Designing a minibinder for a tRNA-uridine aminocarboxypropyltransferase

An arginine, long and positively charged, stands out on a short strand of the tRNA-uridine aminocarboxypropyltransferase from Oceanimonas, where its neighbours are a glutamine and two valines. This strand, a proline-rich loop beyond it and the nearby helices and loops form the site considered here for a 68-residue minibinder.

The target sequence is MSRATCSRCRLPERTCLCAETRPQPCPLPVIVLQHPLEARHAKSTVPLLQLALPTLQRVVAEHMAPPAPLPRGRWWLLYPGDEAVDIDTSPPGRLDIGGLVVLDGTWRKTRRLRHLNPWLNSLPALSFSQAPAGRYAIRKGPGGHALSTLESLTHVLGRISPAFDPAPLHHLLACRVAQFHPDD

The starting binder sequence is MLSEEEQREEADRWADEQAEAFLEYQRESGSEEIREALRKGAKVIIDVEGRSFRVYVDGDDLKIKLLN

The two are predicted to dock like this:
């Protein structure tokens, strides 16, 4: 019979990472808007994020309306730019962060998502400046930095919620990177 | 304390609620662009709590279908 993909992680069974996963809930609502062409990319880190953070909502689309209003706080867009507030130099408690929207794709694809979804530009924008240099050699994140979506979100969640444990995400990423570089 | 089965049931209910909330706001936002894209075969998927929902159009109505 044909080899199946894992029903939870959607990776091929031989590269399944469910056993390496220690899930925890997101400390706040997170929506990842992923460009459809990026969703097919084997090196996307969004599937790893969903394994580790099962309450994270992934939307694969070119168009969506704004998400439902939050009971507390505001939606913020995690996206670099001159107007973005730097989470590493601003106390997060003063920012009224109730949820995050994250765009996943190449720089060109994320700019297209913002063009197709103008409401994204009305959200307050959040960035960071003090994350460790990226160790994910498979793919660059938005803005030309060598950070994956997983690495970027992990950093920001740790700054928003000190109780958030980044170690399971770092472990999962390391396992995935090893699958692309299998040294005996 | 909730059993593992009860925890899974709550997670499934929450996932269904998130997918329906997304759909409700897509309906309210009224963008004909998403309906046209879906009619042309665009893929719109919502994944949360290990549950995957395809968004599709039935006439003028937006609907979701659980995939797994």
């Amino acid at each position: 019979m044909s080899r199946a993909t894992c029903s939870r992680c959607r990776l091929p069974e031989r590269t399944c990472l469910c056993a390496e996963t220690r899930p925890q809930p997101c400390p706040l609502p997170v929506i990842v808007l992923q460009h459809p062409l990026e969703a097919r990319h084997a090196k996307s880190t969004v599937p790893l994020l969903q394994l580790a953070l099962p309450t994270l909502q992934r939307v694969v689309a070119e168009h969506m309306a704004p998400p439902a209003p939050l009971p507390r706080g505001r939606w913020w867009l995690l996206y670099p730019g001159d107007e973005a507030v730097d989470i590493d130099t601003s106390p997060p408690g003063r920012l009224d962060i109730g949820g995050l929207v994250v765009l996943d794709g190449t720089w060109r694809k994320t700019r297209r998502l913002r063009h197709l979804n103008p409401w994204l530009n009305s959200l307050p924008a959040l960035s960071f400046s003090q994350a460790p240099a990226g160790r994910y050699a498979i793919r660059k994140g938005p803005g030309g930095h060598a950070l994956s979506t997983l690495e970027s979100l992990t950093h920001v969640l740790g700054r928003i919620s000190p109780a958030f444990d980044p170690a399971p995400l770092h472990h999962l990423l390391a396992c995935r990177v090893a699958q692309f570089h299998p040294d005996d | 304390m909730l059993s593992e089965e009860e925890q899974r049931e709550e997670a499934d209910r929450w996932a269904d609620e998130q997918a329906e909330a997304f759909l409700e706001y897509q309906r309210e936002s009224g963008s004909e662009e998403i309906r046209e894209a879906l009619r042309k075969g665009a893929k719109v998927i919502i994944d949360v709590e290990g549950r995957s929902f395809r968004v599709y159009v039935d006439g003028d109505d937006l609907k979701i279908k659980l995939l797994n």

All structures and binding effects described here are computed, and none is measured. Each design makes one replacement in the running best and is compared with it. The starting binder, which has no reliably predicted position on the target, is the first running best.

(1) D47E, in the binder's first strand, gives a large predicted gain and becomes the running best. The binder now settles into a defined pose. E47 lies against target R58, forms a salt bridge with it and hydrogen-bonds to target Q50, while the backbones of E47 and R58 pair through a hydrogen bond. Aspartate carries the same charge, so glutamate's extra methylene probably supplies the reach needed to meet both partners.

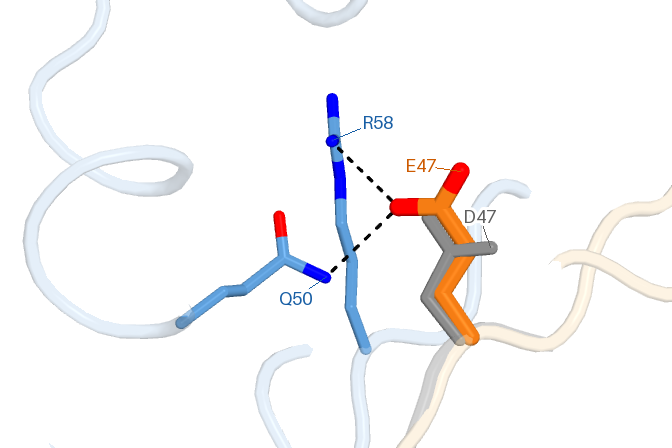
D47E beside target Q50 and R58, with the old side chain gray, the new one orange and the target's residues blue. Dashes in these pictures mark polar contacts in a single prediction; the description keeps to bonds found in a majority of the models.

(2) E49D, in the loop after that strand, is predicted to be tolerated, with no clear benefit, and the running best stands. Either residue rests on target P54 and makes a backbone-to-backbone hydrogen bond with it, although binder V48 loses its contact with target T55 in the variant. Side-chain length seems to matter little here, plausibly because the bond belongs to the main chain.

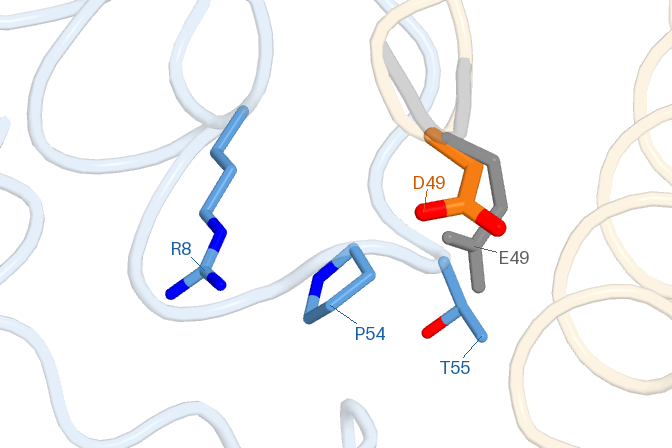
E49D with target R8, P54 and T55.

(3) Y25F, in the binder's first helix, is predicted to bind worse and is set aside. Phenylalanine covers the same stretch of target loop as tyrosine, P66 through P69, while binder F22 comes away from target Q57. The missing hydroxyl may suit this partly polar setting, but it has no identified hydrogen-bond partner, and the local contacts leave the loss unexplained.

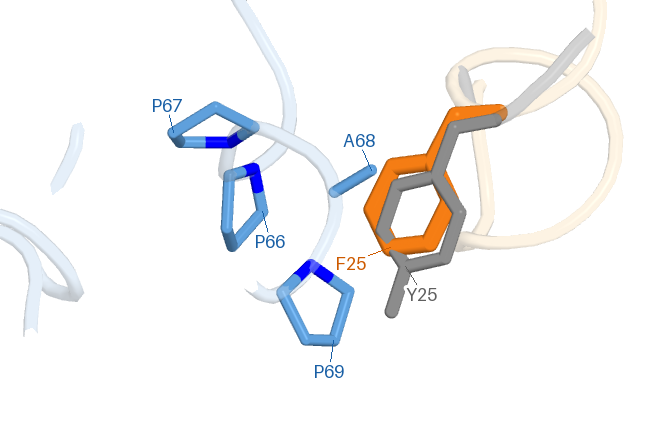
Y25F with target P66, P67, A68 and P69.

(4) E47K brings a large predicted loss, so glutamate stays. The salt bridge to target R58 and the hydrogen bond to Q50 give way to a complex that cannot be modelled with confidence. Lysine is long enough to reach the arginine, but it presents a like charge, which probably turns attraction into repulsion.

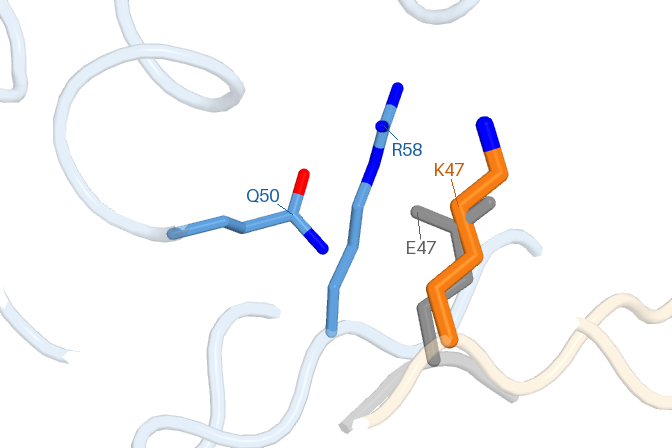
E47K laid onto the earlier design's pose, with target Q50 and R58.

(5) S29D, in the first helix, is predicted to be damaging and is not kept. Serine only grazes target A65 and P66, and aspartate makes no lasting contact. The backbone of binder G50 gains a hydrogen bond to target R10, but binder Y25 loses its contact with P66. A carboxylate may be poorly suited to the edge of this uncharged stretch of loop.

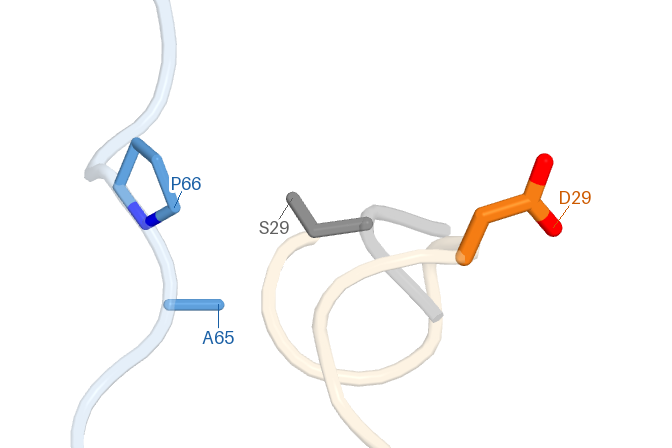
S29D with target A65 and P66.

(6) F22E is predicted to bind much worse, leaving the running best unchanged. From the first helix, phenylalanine lies across target Q57, V59 and M64, whereas the glutamate variant has no dependable pose. The valine and methionine offer a hydrophobic patch, and covering it with a charge in place of an aromatic ring is likely to be costly.

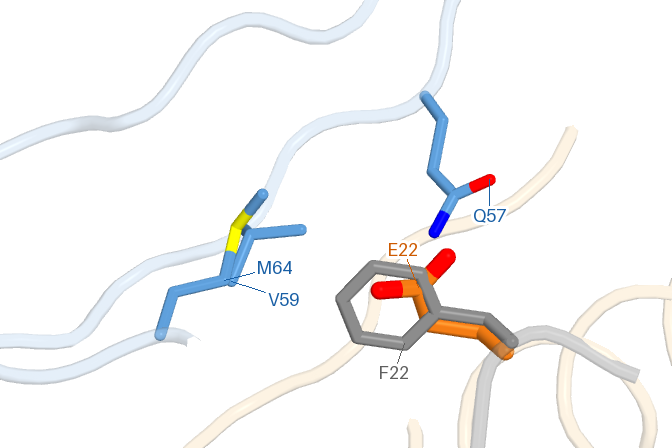
F22E laid onto the earlier design's pose, with target Q57, V59 and M64.

(7) R8D, early in the binder's first helix, produces a large predicted loss and is dropped. Binder R8 sits near the target's own R8, so reversing its charge might seem helpful. The aspartate, however, finds no stable partner on the target, and binder F22 loses its contact with target Q57. These small differences do not account for a loss of this size.

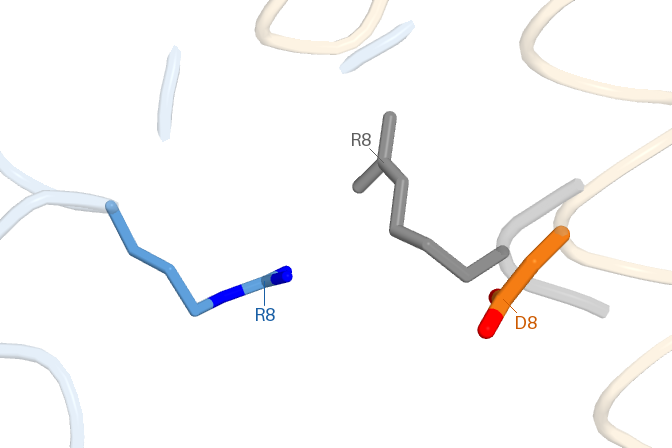
Binder replacement R8D with the target's R8.

(8) E47L is predicted to be severely damaging, and E47 is retained. Leucine still lies against target R58 and pairs with its backbone, and a hydrogen bond to target Q50 is made through the main chain. The salt bridge is gone, as are the contacts of binder F22 with target Q57 and binder I45 with target V60. Taken with the aspartate and lysine variants, this suggests that the position needs both negative charge and sufficient length.

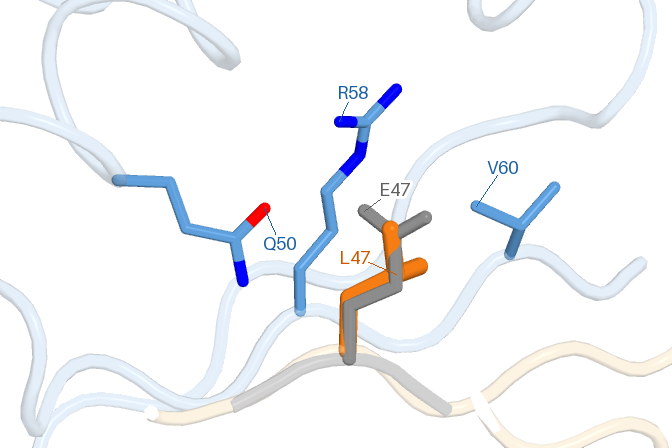
E47L with target Q50, R58 and V60.

(9) V48L, in the first strand, leaves predicted binding about level, and valine stays. Valine touches target T55, while leucine touches Q57 instead. One modest contact appears to substitute for another.

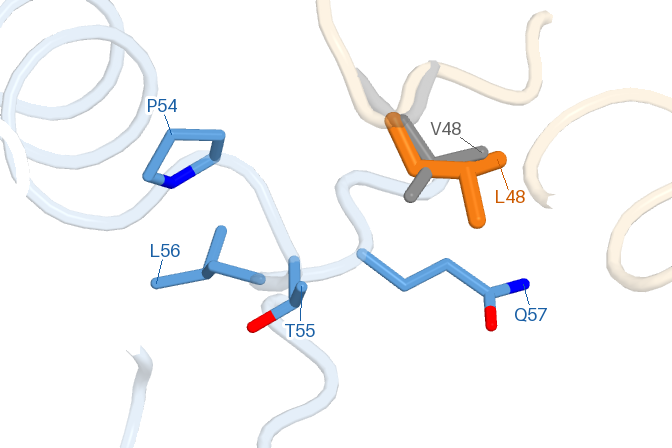
V48L with target P54, T55, L56 and Q57.

(10) Y25R is predicted to be advantageous and joins E47 in the new running best. Arginine gives up tyrosine's contact with target P69 but still lies along P66, P67 and A68, and it adds hydrogen bonds to the backbone of both prolines. Elsewhere, binder V48 comes into contact with target Q57 as binder F22 and I46 leave it. Proline has no backbone NH but its carbonyl accepts hydrogen bonds, so a long, flexible donor plausibly suits this loop better than either aromatic residue.

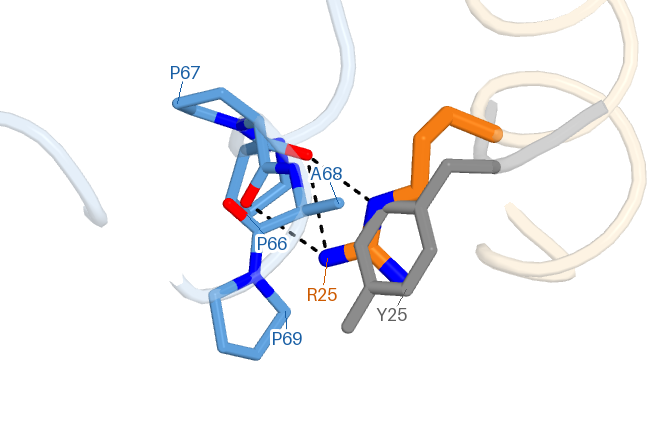
Y25R with target P66, P67, A68 and P69.

(11) K43P, in the loop leading into the first strand, causes a large predicted loss and is not adopted. Lysine sits close to the like charge of target R40, yet with proline the binder no longer has a well-defined pose. Proline restricts the backbone and removes an amide hydrogen, which may disturb the start of the strand that pairs with the target.

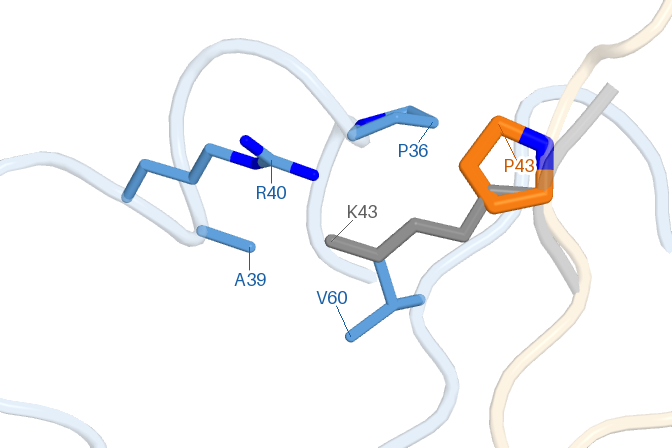
K43P with target P36, A39, R40 and V60.

(12) G30L, in the loop after the first helix, is predicted to bind far worse, so glycine remains. Glycine has no persistent target contact, but the leucine variant cannot be placed reliably at all. The cause may lie within the binder, since glycine permits turn conformations that are strained for leucine.

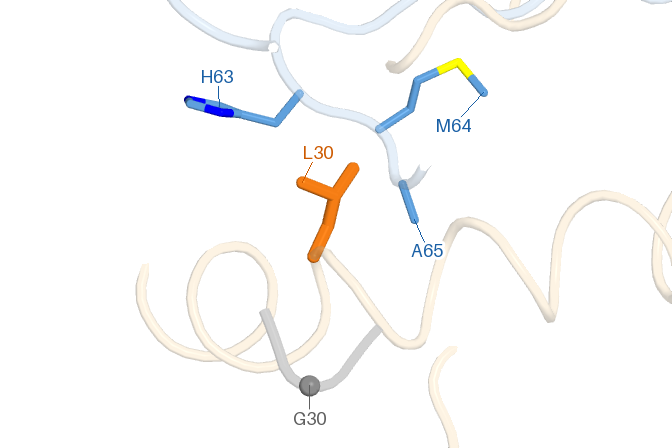
G30L laid onto the earlier design's pose, with target H63, M64 and A65.

(13) I46L, in the first strand, is predicted to be neutral, and the running best holds. Isoleucine merely brushes target Q57, R58 and V59, whereas leucine sits more firmly on Q57. Binder I34 gains a contact with target M64 and binder E33 loses one with H63, changes that seem to balance out.

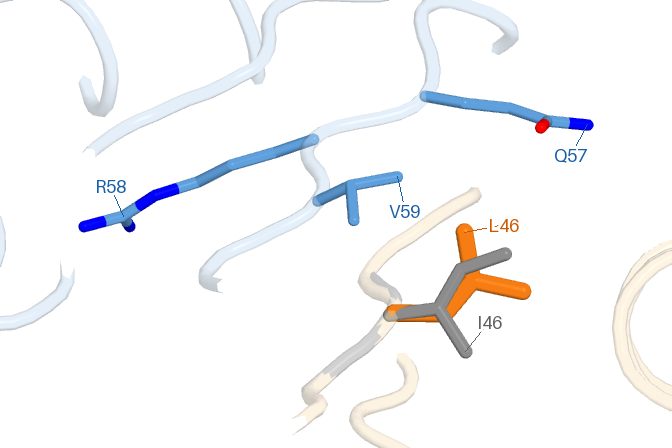
I46L with target Q57, R58 and V59.

(14) V48I makes no appreciable difference to predicted binding and is not carried forward. Both residues touch target T55 and Q57, and binder I46 regains its contact with Q57 in the variant. As with leucine, the extra carbon appears to offer little here.

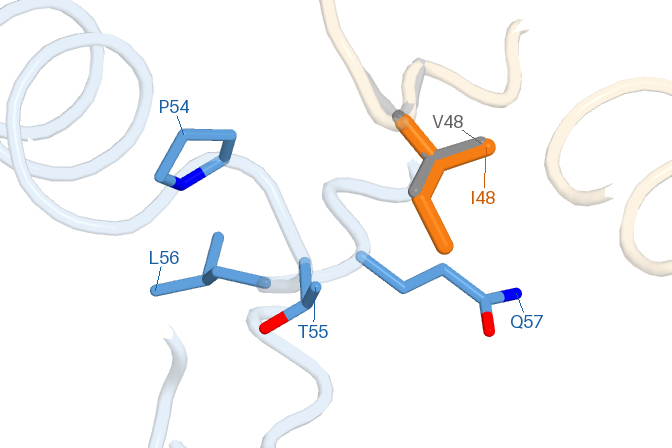
V48I with target P54, T55, L56 and Q57.

(15) K43H is predicted to be tolerated without improving on the running best, so lysine is kept. Histidine removes the like-charge pairing with target R40 and lightly touches V60 and A61, while binder I34 picks up target H63. The repulsion is therefore probably mild, and the damage from proline more likely reflects its backbone than the loss of lysine.

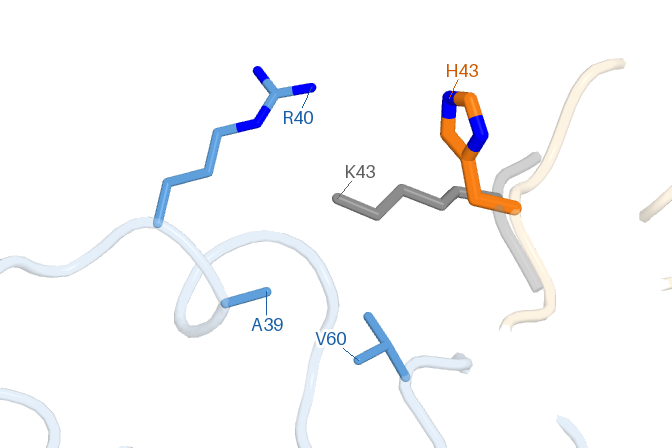
K43H with target A39, R40 and V60.

The best design overall is design 10, which carries D47E and Y25R. It has a confidently modelled interface and is predicted to bind far better than the start.

Its sequence is MLSEEEQREEADRWADEQAEAFLERQRESGSEEIREALRKGAKVIIEVEGRSFRVYVDGDDLKIKLLN

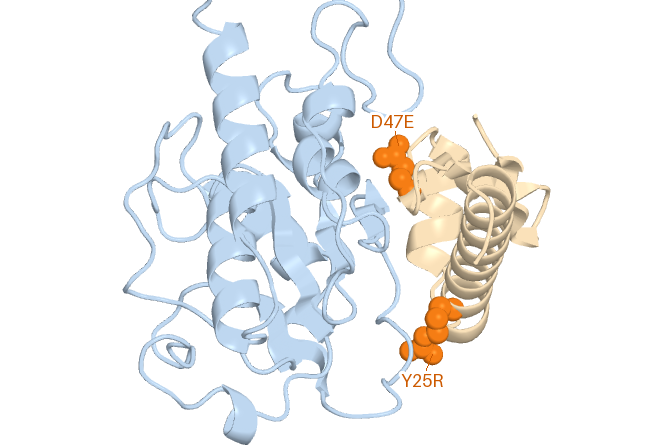
The whole final complex, with the target pale blue, the binder pale orange and the side chains that differ from the start as orange spheres.

For this target, the predictions favor a binder that lays a strand alongside the target's own, with backbone hydrogen bonds from binder I45, E47 and E49 to target V60, R58 and P54, respectively. Position 47 calls for glutamate, which in the final model forms salt bridges with target R10 and R58 and a hydrogen bond with Q50. On the helix, the preference is for a hydrophobic residue such as F22 over target V59 and a long hydrogen-bond donor such as R25 against the backbone of P66 and P67. Binder W14, Q18, Q26 and E33 add contacts with target T55, Q57, A65 and H63, respectively, but their individual value is untested.

Conservative replacements at binder positions 46, 48 and 49, and histidine at 43, are predicted to change little. The predictions argue against a short, positive or nonpolar side chain at 47, phenylalanine at 25, acidic residues at 8, 22 and 29, and loop replacements likely to constrain the backbone, such as leucine at 30 or proline at 43.